# Fitting a nanobody to the strands of elongation factor Tu

The surface in question belongs to elongation factor Tu from Paenibacillaceae, possibly a single domain of it. The nanobody covers several strands and adjoining loops, where a hydrophobic patch lies among charged side chains. All structures here are predictions, and every verdict on binding is calculated from them, not measured.

Target: MFELEVKDVFKITGRGYVIAGEITESGAILRNGDTLVNKEDREQKIEVNSIEMLNYGSASRKLNHIGFLTDISDEAAKALVGKRLCKK

Starting nanobody: EVQLVESGGGLVEAGGSLRLSCVASGLTLSGYSGAWFRQVPGQEREFVSHISGIFDFTYYADSVKGRFTISRDNAKNAMYLQMNELKPDDTAVYYCAAISLYGGVADEPESFAFWGQGTQVTVSS

This is the structural model for those sequences.
């Protein structure tokens, strides 16, 4: 199982939202094209359009952190902060 | 009073490196997201790089990815842009900017509340 806790969200013009979080379970590898499920709302699916590596050029910072682009509304993105997203 | 002050600009030959610094006063950068933008006279400001305030998640414009690195030192209330493999097309005034957490669009200048005065980077061929 893969699981992350969402720590920050921010929007990039023309690309959608970056969901940035801390990996809390690393039993599976997250890949582009995966679908994550909100553990608190299992009907909510979050598409992983593009994985963004955190802290490029800084090996000392938070290797257990990950970000990905997804296409969701402003309201949905803000509601994800603090939530856990998982892949079976 | 909030101030962001850039430094580290200058003249450099193509292929060279520069490190820009942005020191903040009147706000604590760890509570904000930071960004670098750049501007060539007669053009709109161009997004360069973003760093998340809580988490240090970084994001780069495609034109600088792999060459530039944004970082932060919370003890100094500063953020940095390490620029390697510089090209003439990187010539611009570089601005640091800050926005509150969970707000705005990271690559749009209009979303940022706080701006530095800019520092000139000139890359000769």
């Amino acid at each position: 199982m893969f699981e992350l806790e969402v720590k920050d969200v921010f929007k990039i013009t023309g690309r959608g939202y970056v969901i940035a979080g801390e990996i809390t379970e690393s039993g599976a590898i997250l890949r582009n094209g995966d679908t994550l499920v909100n553990k608190e709302d299992r009907e909510q699916k979050i598409e992983v359009n593009s994985i963004e590596m955190l802290n490029y050029g800084s090996a000392s910072r938070k290797l257990n952190h990950i970000g990905f682009l997804t296409d969701i509304s402003d309201e949905a993105a803000k509601a994800l902060v603090g939530k856990r997203l998982c892949k079976k | 009073e909030v101030q962001l002050v850039e430094s580290g600009g200058g003249l450099v030959e193509a292929g060279g490196s520069l490190r820009l610094s942005c020191v903040a006063s009147g706000l604590t950068l760890s509570g904000y997201s930071g960004a670098w933008f750049r501007q060539v006279p007669g053009q709109e400001r161009e997004f360069v790089s973003h760093i998340s305030g809580i988490f240090d998640f970084t994001y780069y414009a495609d034109s600088v990815k792999g060459r530039f690195t944004i970082s932060r030192d919370n003890a100094k209330n500063a953020m940095y842009l390490q620029m390697n493999e510089l090209k003439p097309d990187d010539t611009a005034v570089y601005y640091c900017a800050a926005i509150s957490l969970y707000g705005g669009v990271a690559d749009e200048p209009e979303s940022f509340a706080f701006w530095g005065q800019g520092t000139q980077v000139t890359v000769s061929s």

Numbering is sequential along each chain, not an antibody scheme. Initially, CDR2 lays Phe55 and Phe57 on the patch around target Phe10 and Ala20, while CDR3 follows target Lys11 to Thr13. Each mutant is built from, and compared with, the best design so far, called the template. Replacements are always in the nanobody.

## 1. Positions 55, 57 and 58

Phe55→Gly, Phe57→Ser and Thr58→Ile together rank worse, and the model cannot place the nanobody reliably. Phe55 had covered target Lys7, Ala20, Gly21 and His65, and Phe57 the patch including target Phe10 and Leu54. Removing both rings probably leaves too little nonpolar surface, though Ile58, beside target Asn55, may contribute.

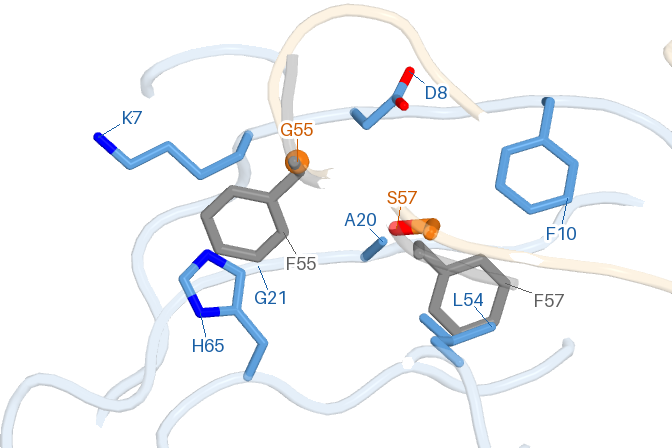
Phe57→Ser and Phe55→Gly near target Phe10, Ala20 and His65, with old side chains gray, new ones orange and target residues blue. Only one of the repeated predictions is pictured each time, with dashes for its possible hydrogen bonds; the text follows the consensus of the predictions, so the two can differ.

## 2. Positions 55 and 59

Phe55→Leu with Tyr59→His is predicted to bind more tightly and becomes the template. Leucine keeps the ring's partners, and the backbone at 54 and 55 now hydrogen-bonds to target Asp8. His59 still touches target Ile12 but loses tyrosine's hydrogen bond to target Arg15. The smaller leucine may let CDR2 settle closer, although the two replacements cannot be separated.

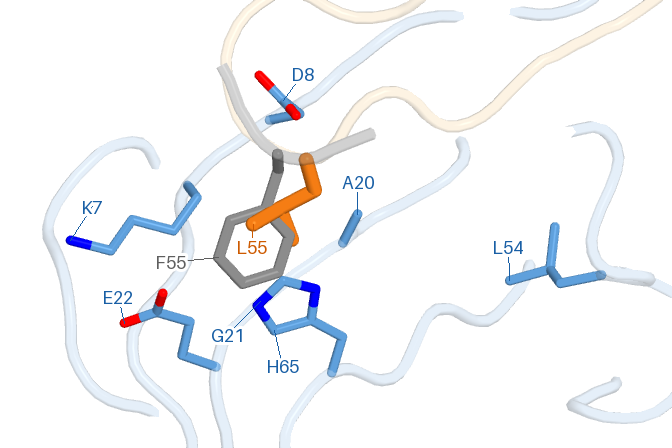
Phe55→Leu among target Lys7, Asp8, Ala20 and His65.

## 3. Positions 50 and 54

The calculation strongly disfavors His50→Asn with Ile54→Leu, finding no dependable binding mode. His50 had rested against target Phe10, and Ile54 against target Lys7 and Asp8. Asparagine offers no ring to Phe10, and leucine branches farther from the backbone than isoleucine; either could loosen the fit.

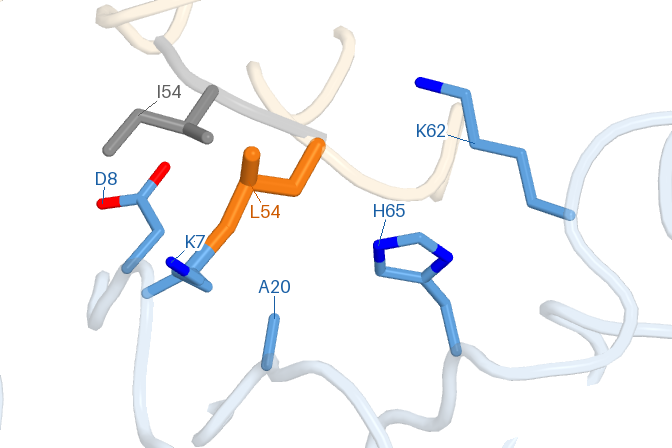
Ile54→Leu beside target Lys7 and Asp8.

## 4. Positions 52, 54 and 102

Predicted affinity is much lower with Ser52→Trp, Ile54→Lys and Tyr102→His, and the docking becomes uncertain. Ser52 had hydrogen-bonded to target Asp8 while tucked against target Phe10, a space probably too small for tryptophan. Lys54 would also bring positive charge near target Lys7, and His102 shrinks the ring that met target Val81.

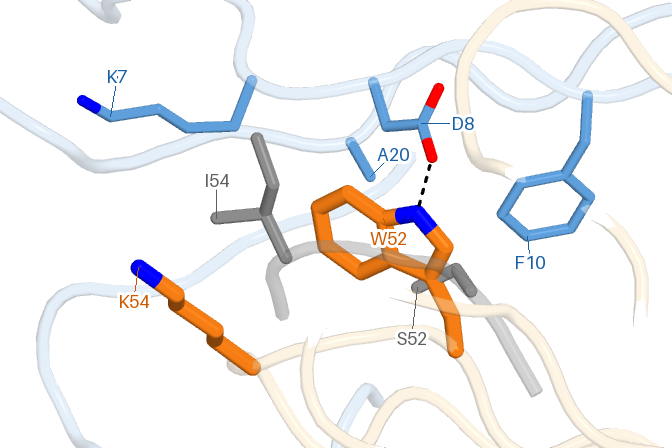
Ser52→Trp and Ile54→Lys near target Lys7, Asp8 and Phe10.

## 5. Positions 52, 101 and 104

Ser52→Tyr, Leu101→Phe and Gly104→Asn rank far worse, with no trustworthy complex. Again a large ring replaces the serine at target Asp8, suggesting crowding. Leu101 had only grazed that aspartate, while Gly104 made a main-chain hydrogen bond with target Lys11; their replacements may share the cost.

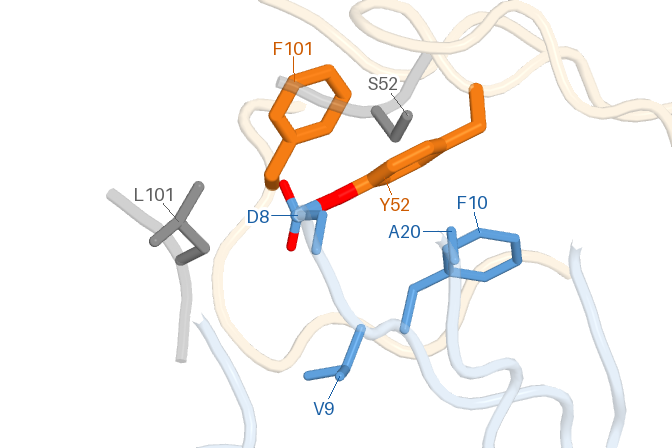
Ser52→Tyr and Leu101→Phe near target Asp8, Val9 and Phe10.

## 6. Positions 54 and 58

Ile54→Thr with Thr58→Gln is predicted to be neutral, so the template stays. Thr54, β-branched like isoleucine, preserves the contact with target Lys7 and the backbone bond to target Asp8, and its hydroxyl bonds to Asp8 too. Gln58 merely brushes the target loop around Asn55, which Thr58 no longer steadily reaches. The added contacts bring no net gain.

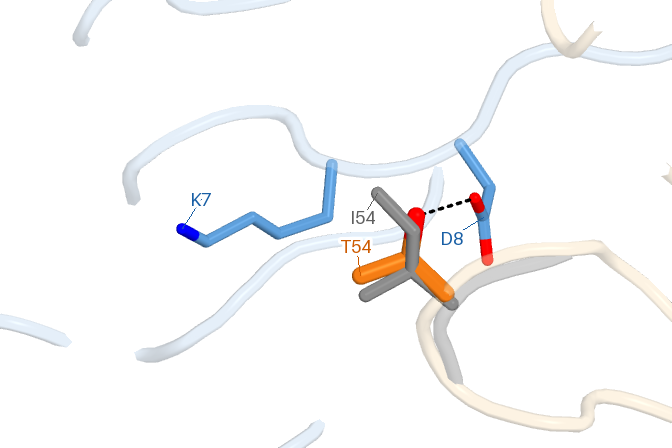
Ile54→Thr beside target Lys7 and Asp8.

## 7. Positions 54, 55 and 107

Ile54→Asn, Leu55→Ser and Asp107→Ser are predicted to be strongly deleterious, leaving the nanobody's position unresolved. Polar side chains replace the hydrophobic pair over target Lys7 and Ala20. In CDR3, serine may be too short to copy Asp107's hydrogen bonds to the backbone and side chain of target Thr13.

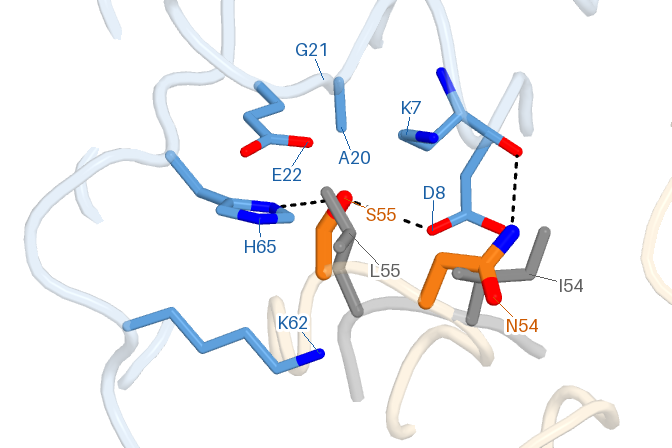
Leu55→Ser and Ile54→Asn near target Lys7, Asp8, Ala20 and His65.

## 8. Positions 57, 103 and 107

Phe57→Asp, Gly103→Pro and Asp107→Asn are expected to bind much more weakly, and no reliable arrangement emerges. A carboxylate would be costly to bury where Phe57 met target Phe10, Ala20 and Leu54. Proline restricts CDR3 near target Val9, and asparagine removes the charge facing target Thr13. Any of these could be responsible.

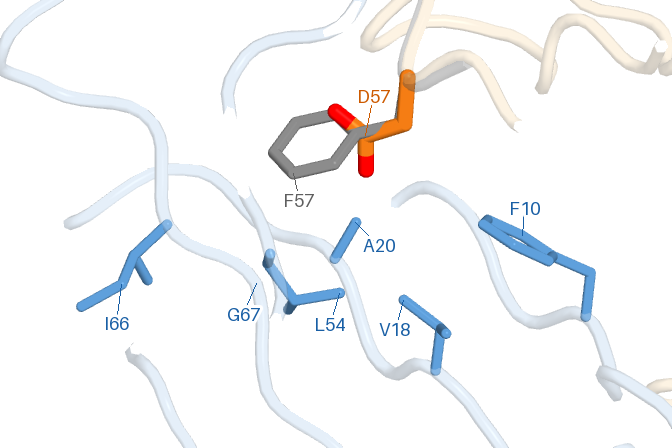
Phe57→Asp, laid onto the template's pose, near target Phe10, Ala20 and Leu54.

## 9. Positions 105 and 107

Val105→Gln with Asp107→Ile ranks far worse and cannot be docked with confidence. Val105 had leaned on target Lys11. Isoleucine's side chain cannot accept hydrogen bonds from target Thr13, the likelier problem, though glutamine is not cleared. Since CDR2 is unchanged, it apparently cannot hold the complex alone.

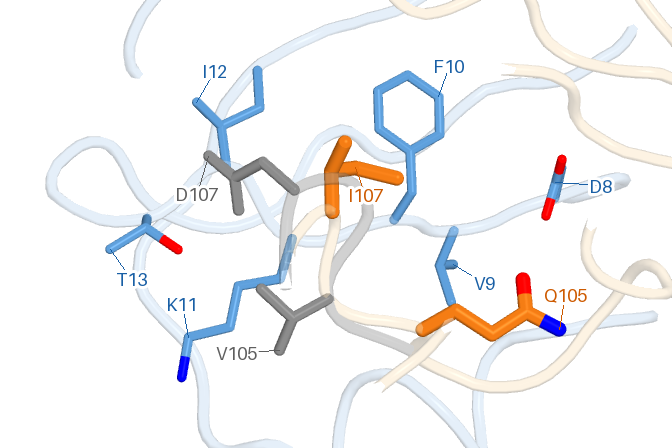
Asp107→Ile and Val105→Gln along target Lys11, Ile12 and Thr13.

## 10. Positions 52, 55 and 107

The calculation heavily disfavors Ser52→Thr, Leu55→Ala and Asp107→Tyr, and the binding mode is again undefined. Threonine adds a methyl in the close quarters by target Asp8, alanine covers less of the patch around target Ala20, and tyrosine removes the carboxylate at target Thr13.

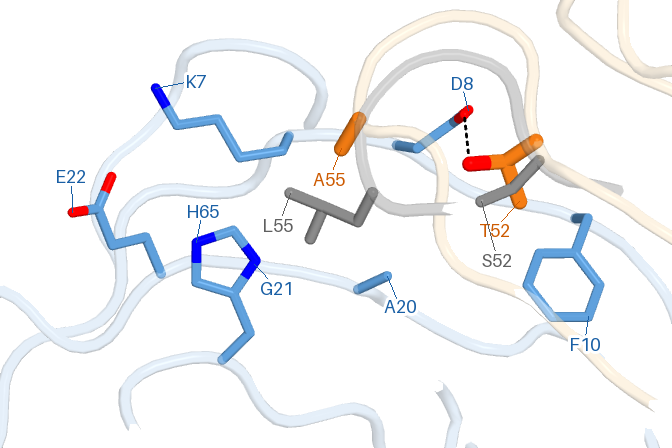
Leu55→Ala and Ser52→Thr near target Asp8, Phe10, Ala20 and His65.

## 11. Positions 59, 103 and 108

Predicted affinity is lower with His59→Tyr, Gly103→Arg and Glu108→Phe. Tyr59 touches target Ile12 as histidine did, and Phe108 loses glutamate's light contact with target Thr13. Arg103 lands close to target Lys78, and repulsion there may outweigh the packing gained elsewhere along CDR3.

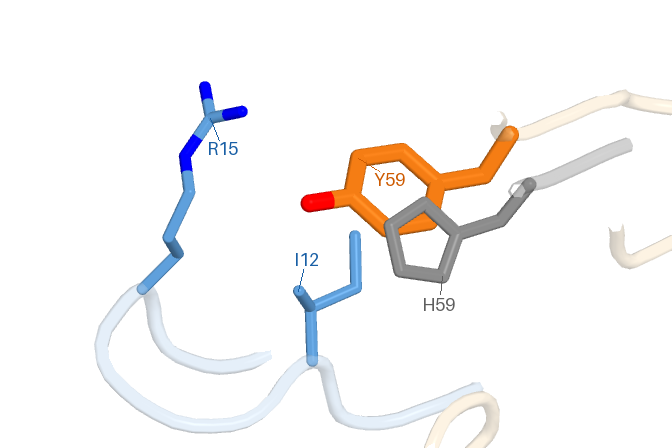
His59→Tyr beside target Ile12 and Arg15.

## 12. Positions 55, 103 and 104

Leu55→Ala, Gly103→Asp and Gly104→Gln rank worse. Asp103 forms a salt bridge with target Lys78, and Gln104 reaches target Phe10 while keeping the main-chain bond to target Lys11. Ala55, however, retains target Ala20 but loses Lys7, Gly21 and His65. That lost packing plausibly outweighs the salt bridge, though CDR3 may also need its flexible glycines.

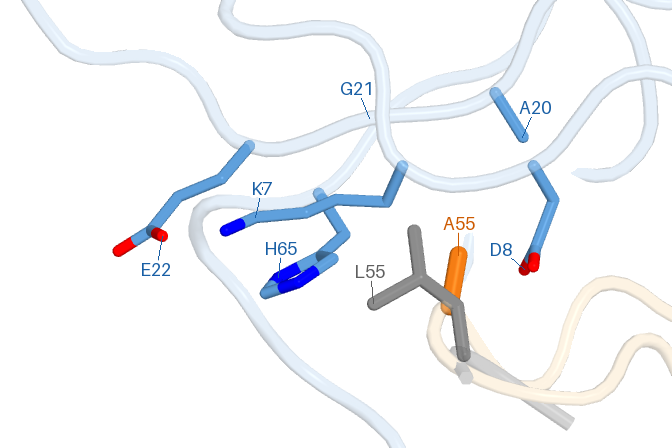
Leu55→Ala among target Lys7, Ala20, Gly21 and His65.

## 13. Positions 57, 58 and 105

Phe57→Val, Thr58→Gln and Val105→Thr are predicted to be beneficial, and all three carry forward. Val57 keeps target Phe10 and Leu54, gives up Ala20 and Gly67, and picks up Tyr56. Gln58 now lies against target Asn55 and Tyr56, with a main-chain bond to Asn55, while Thr105 still meets target Lys11. Since Gln58 only skimmed this loop in mutant 6, the smaller residue at 57 may let it approach.

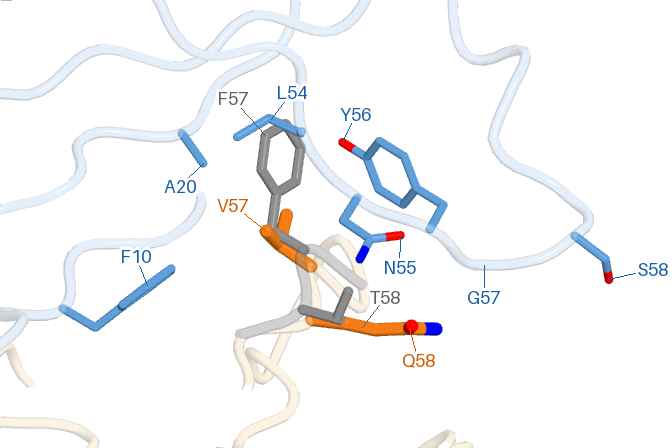
Phe57→Val and Thr58→Gln near target Phe10, Leu54, Asn55 and Tyr56.

## 14. Positions 54, 59 and 101

With Ile54→Val, His59→Glu and Leu101→Arg, predicted affinity is higher, giving a new template. Val54 preserves isoleucine's contacts, and Arg101 only grazes target Val81. Glu59 keeps target Ile12, adds Phe10 and forms a salt bridge with target Arg15. That charge pairing is the most plausible source of the gain, though it is not tested alone.

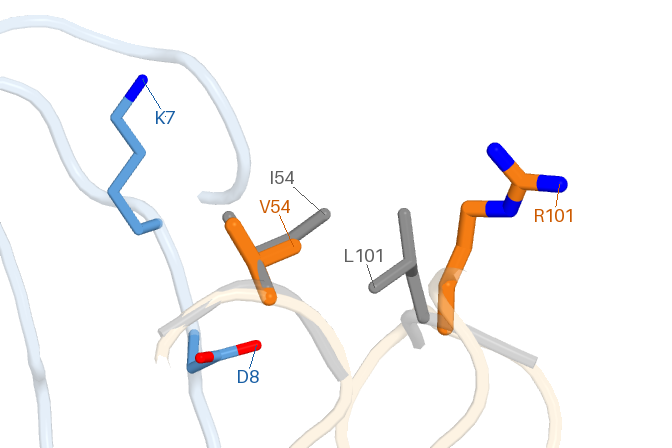
Ile54→Val and Leu101→Arg, shown with target Lys7 and Asp8.

## 15. Positions 31, 33 and 112

Gly31→Asp, Ser33→Ala and Phe112→Tyr rank better and join the template. None of these CDR1 and CDR3 positions steadily touches the target before or after, so the contacts do not explain the result.

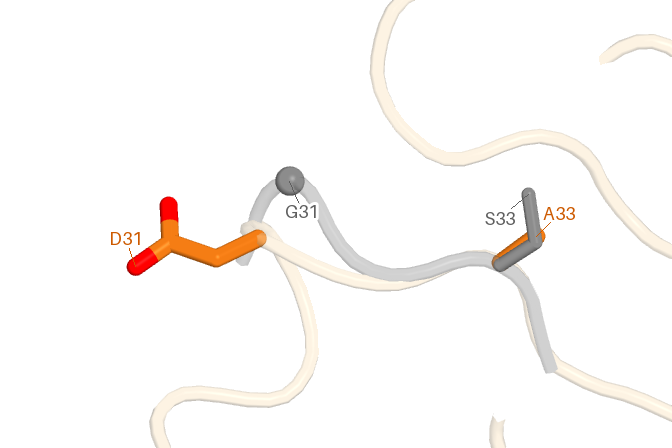
Gly31→Asp and Ser33→Ala, with no target residue close enough to draw.

## 16. Positions 57, 59 and 108

Val57→Met, Glu59→Trp and Glu108→Ser are predicted to bind far more weakly. Met57 and Trp59 touch more of the target, both reaching its Val18 and Glu52. Yet the salt bridge to target Arg15 disappears, along with hydrogen bonds from position 108 to target Thr13, Gly53 to target Asp8, and Gln58 to target Asn55. The added bulk seems to displace CDR2 from its polar partners.

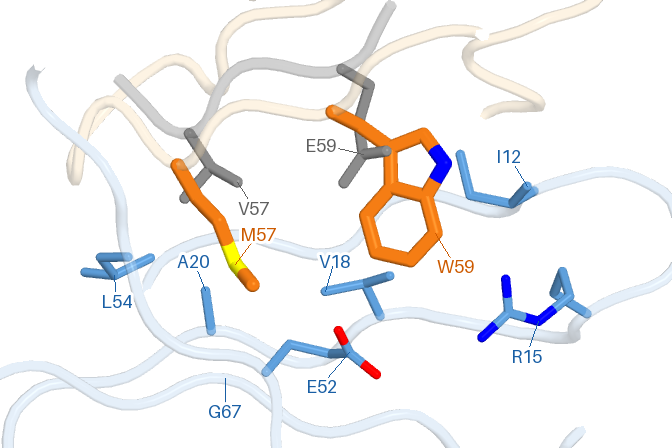
Val57→Met and Glu59→Trp near target Arg15, Val18, Glu52 and Leu54.

## 17. Positions 52, 59 and 107

Ser52→Ala, Glu59→Gly and Asp107→Ser rank far worse, with no convincing complex. Together they remove the hydroxyl that bonded to target Asp8 and the carboxylates that engaged target Arg15 and Thr13. Ala52 cannot be too bulky, so lost polar anchoring is the likelier explanation.

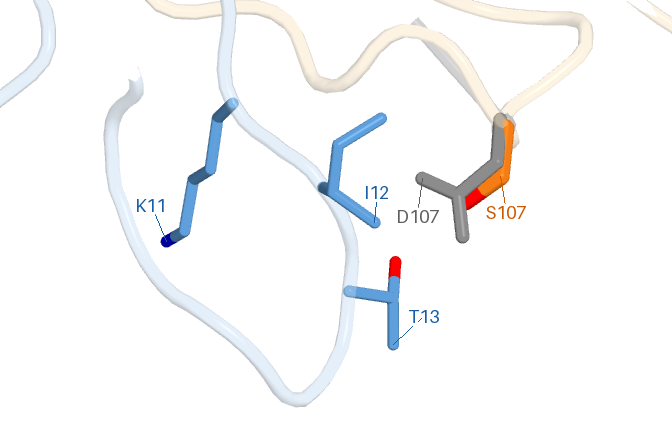
Asp107→Ser, laid onto the template's pose, beside target Lys11, Ile12 and Thr13.

## The resulting design

The best design is mutant 15, which accumulates the replacements of mutants 2, 13, 14 and 15. It ranks far better than the start, and its interface is predicted with confidence.

Final nanobody: EVQLVESGGGLVEAGGSLRLSCVASGLTLSDYAGAWFRQVPGQEREFVSHISGVLDVQEYADSVKGRFTISRDNAKNAMYLQMNELKPDDTAVYYCAAISRYGGTADEPESYAFWGQGTQVTVSS

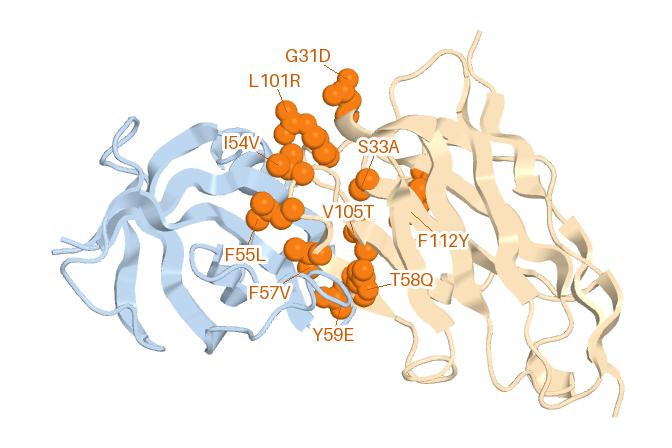
The final complex, with the target pale blue, the nanobody pale orange and side chains that differ from the start as orange spheres.

## What this target wants

In CDR2, the predictions favor moderately sized side chains that let the backbone reach target Asp8 and Asn55: a β-branched residue at 54, leucine at 55, and valine at 57 beside Gln58. His50 rests on target Phe10, Ser52 bonds to target Asp8, and Glu59 pairs with target Arg15. In CDR3, they favor main-chain bonds from 104 and 106 to target Lys11, with Asp107 and Glu108 holding target Thr13.

Every mutant altering Ser52 or Asp107 ranks far worse, although always alongside other replacements. With the same caveat, the calculation disfavors tiny or polar residues at 55, serine or aspartate at 57, added bulk at 57 and 59 together, and positive charge at 103 beside target Lys78. Extra packing is not favored when it comes at the expense of the polar anchors.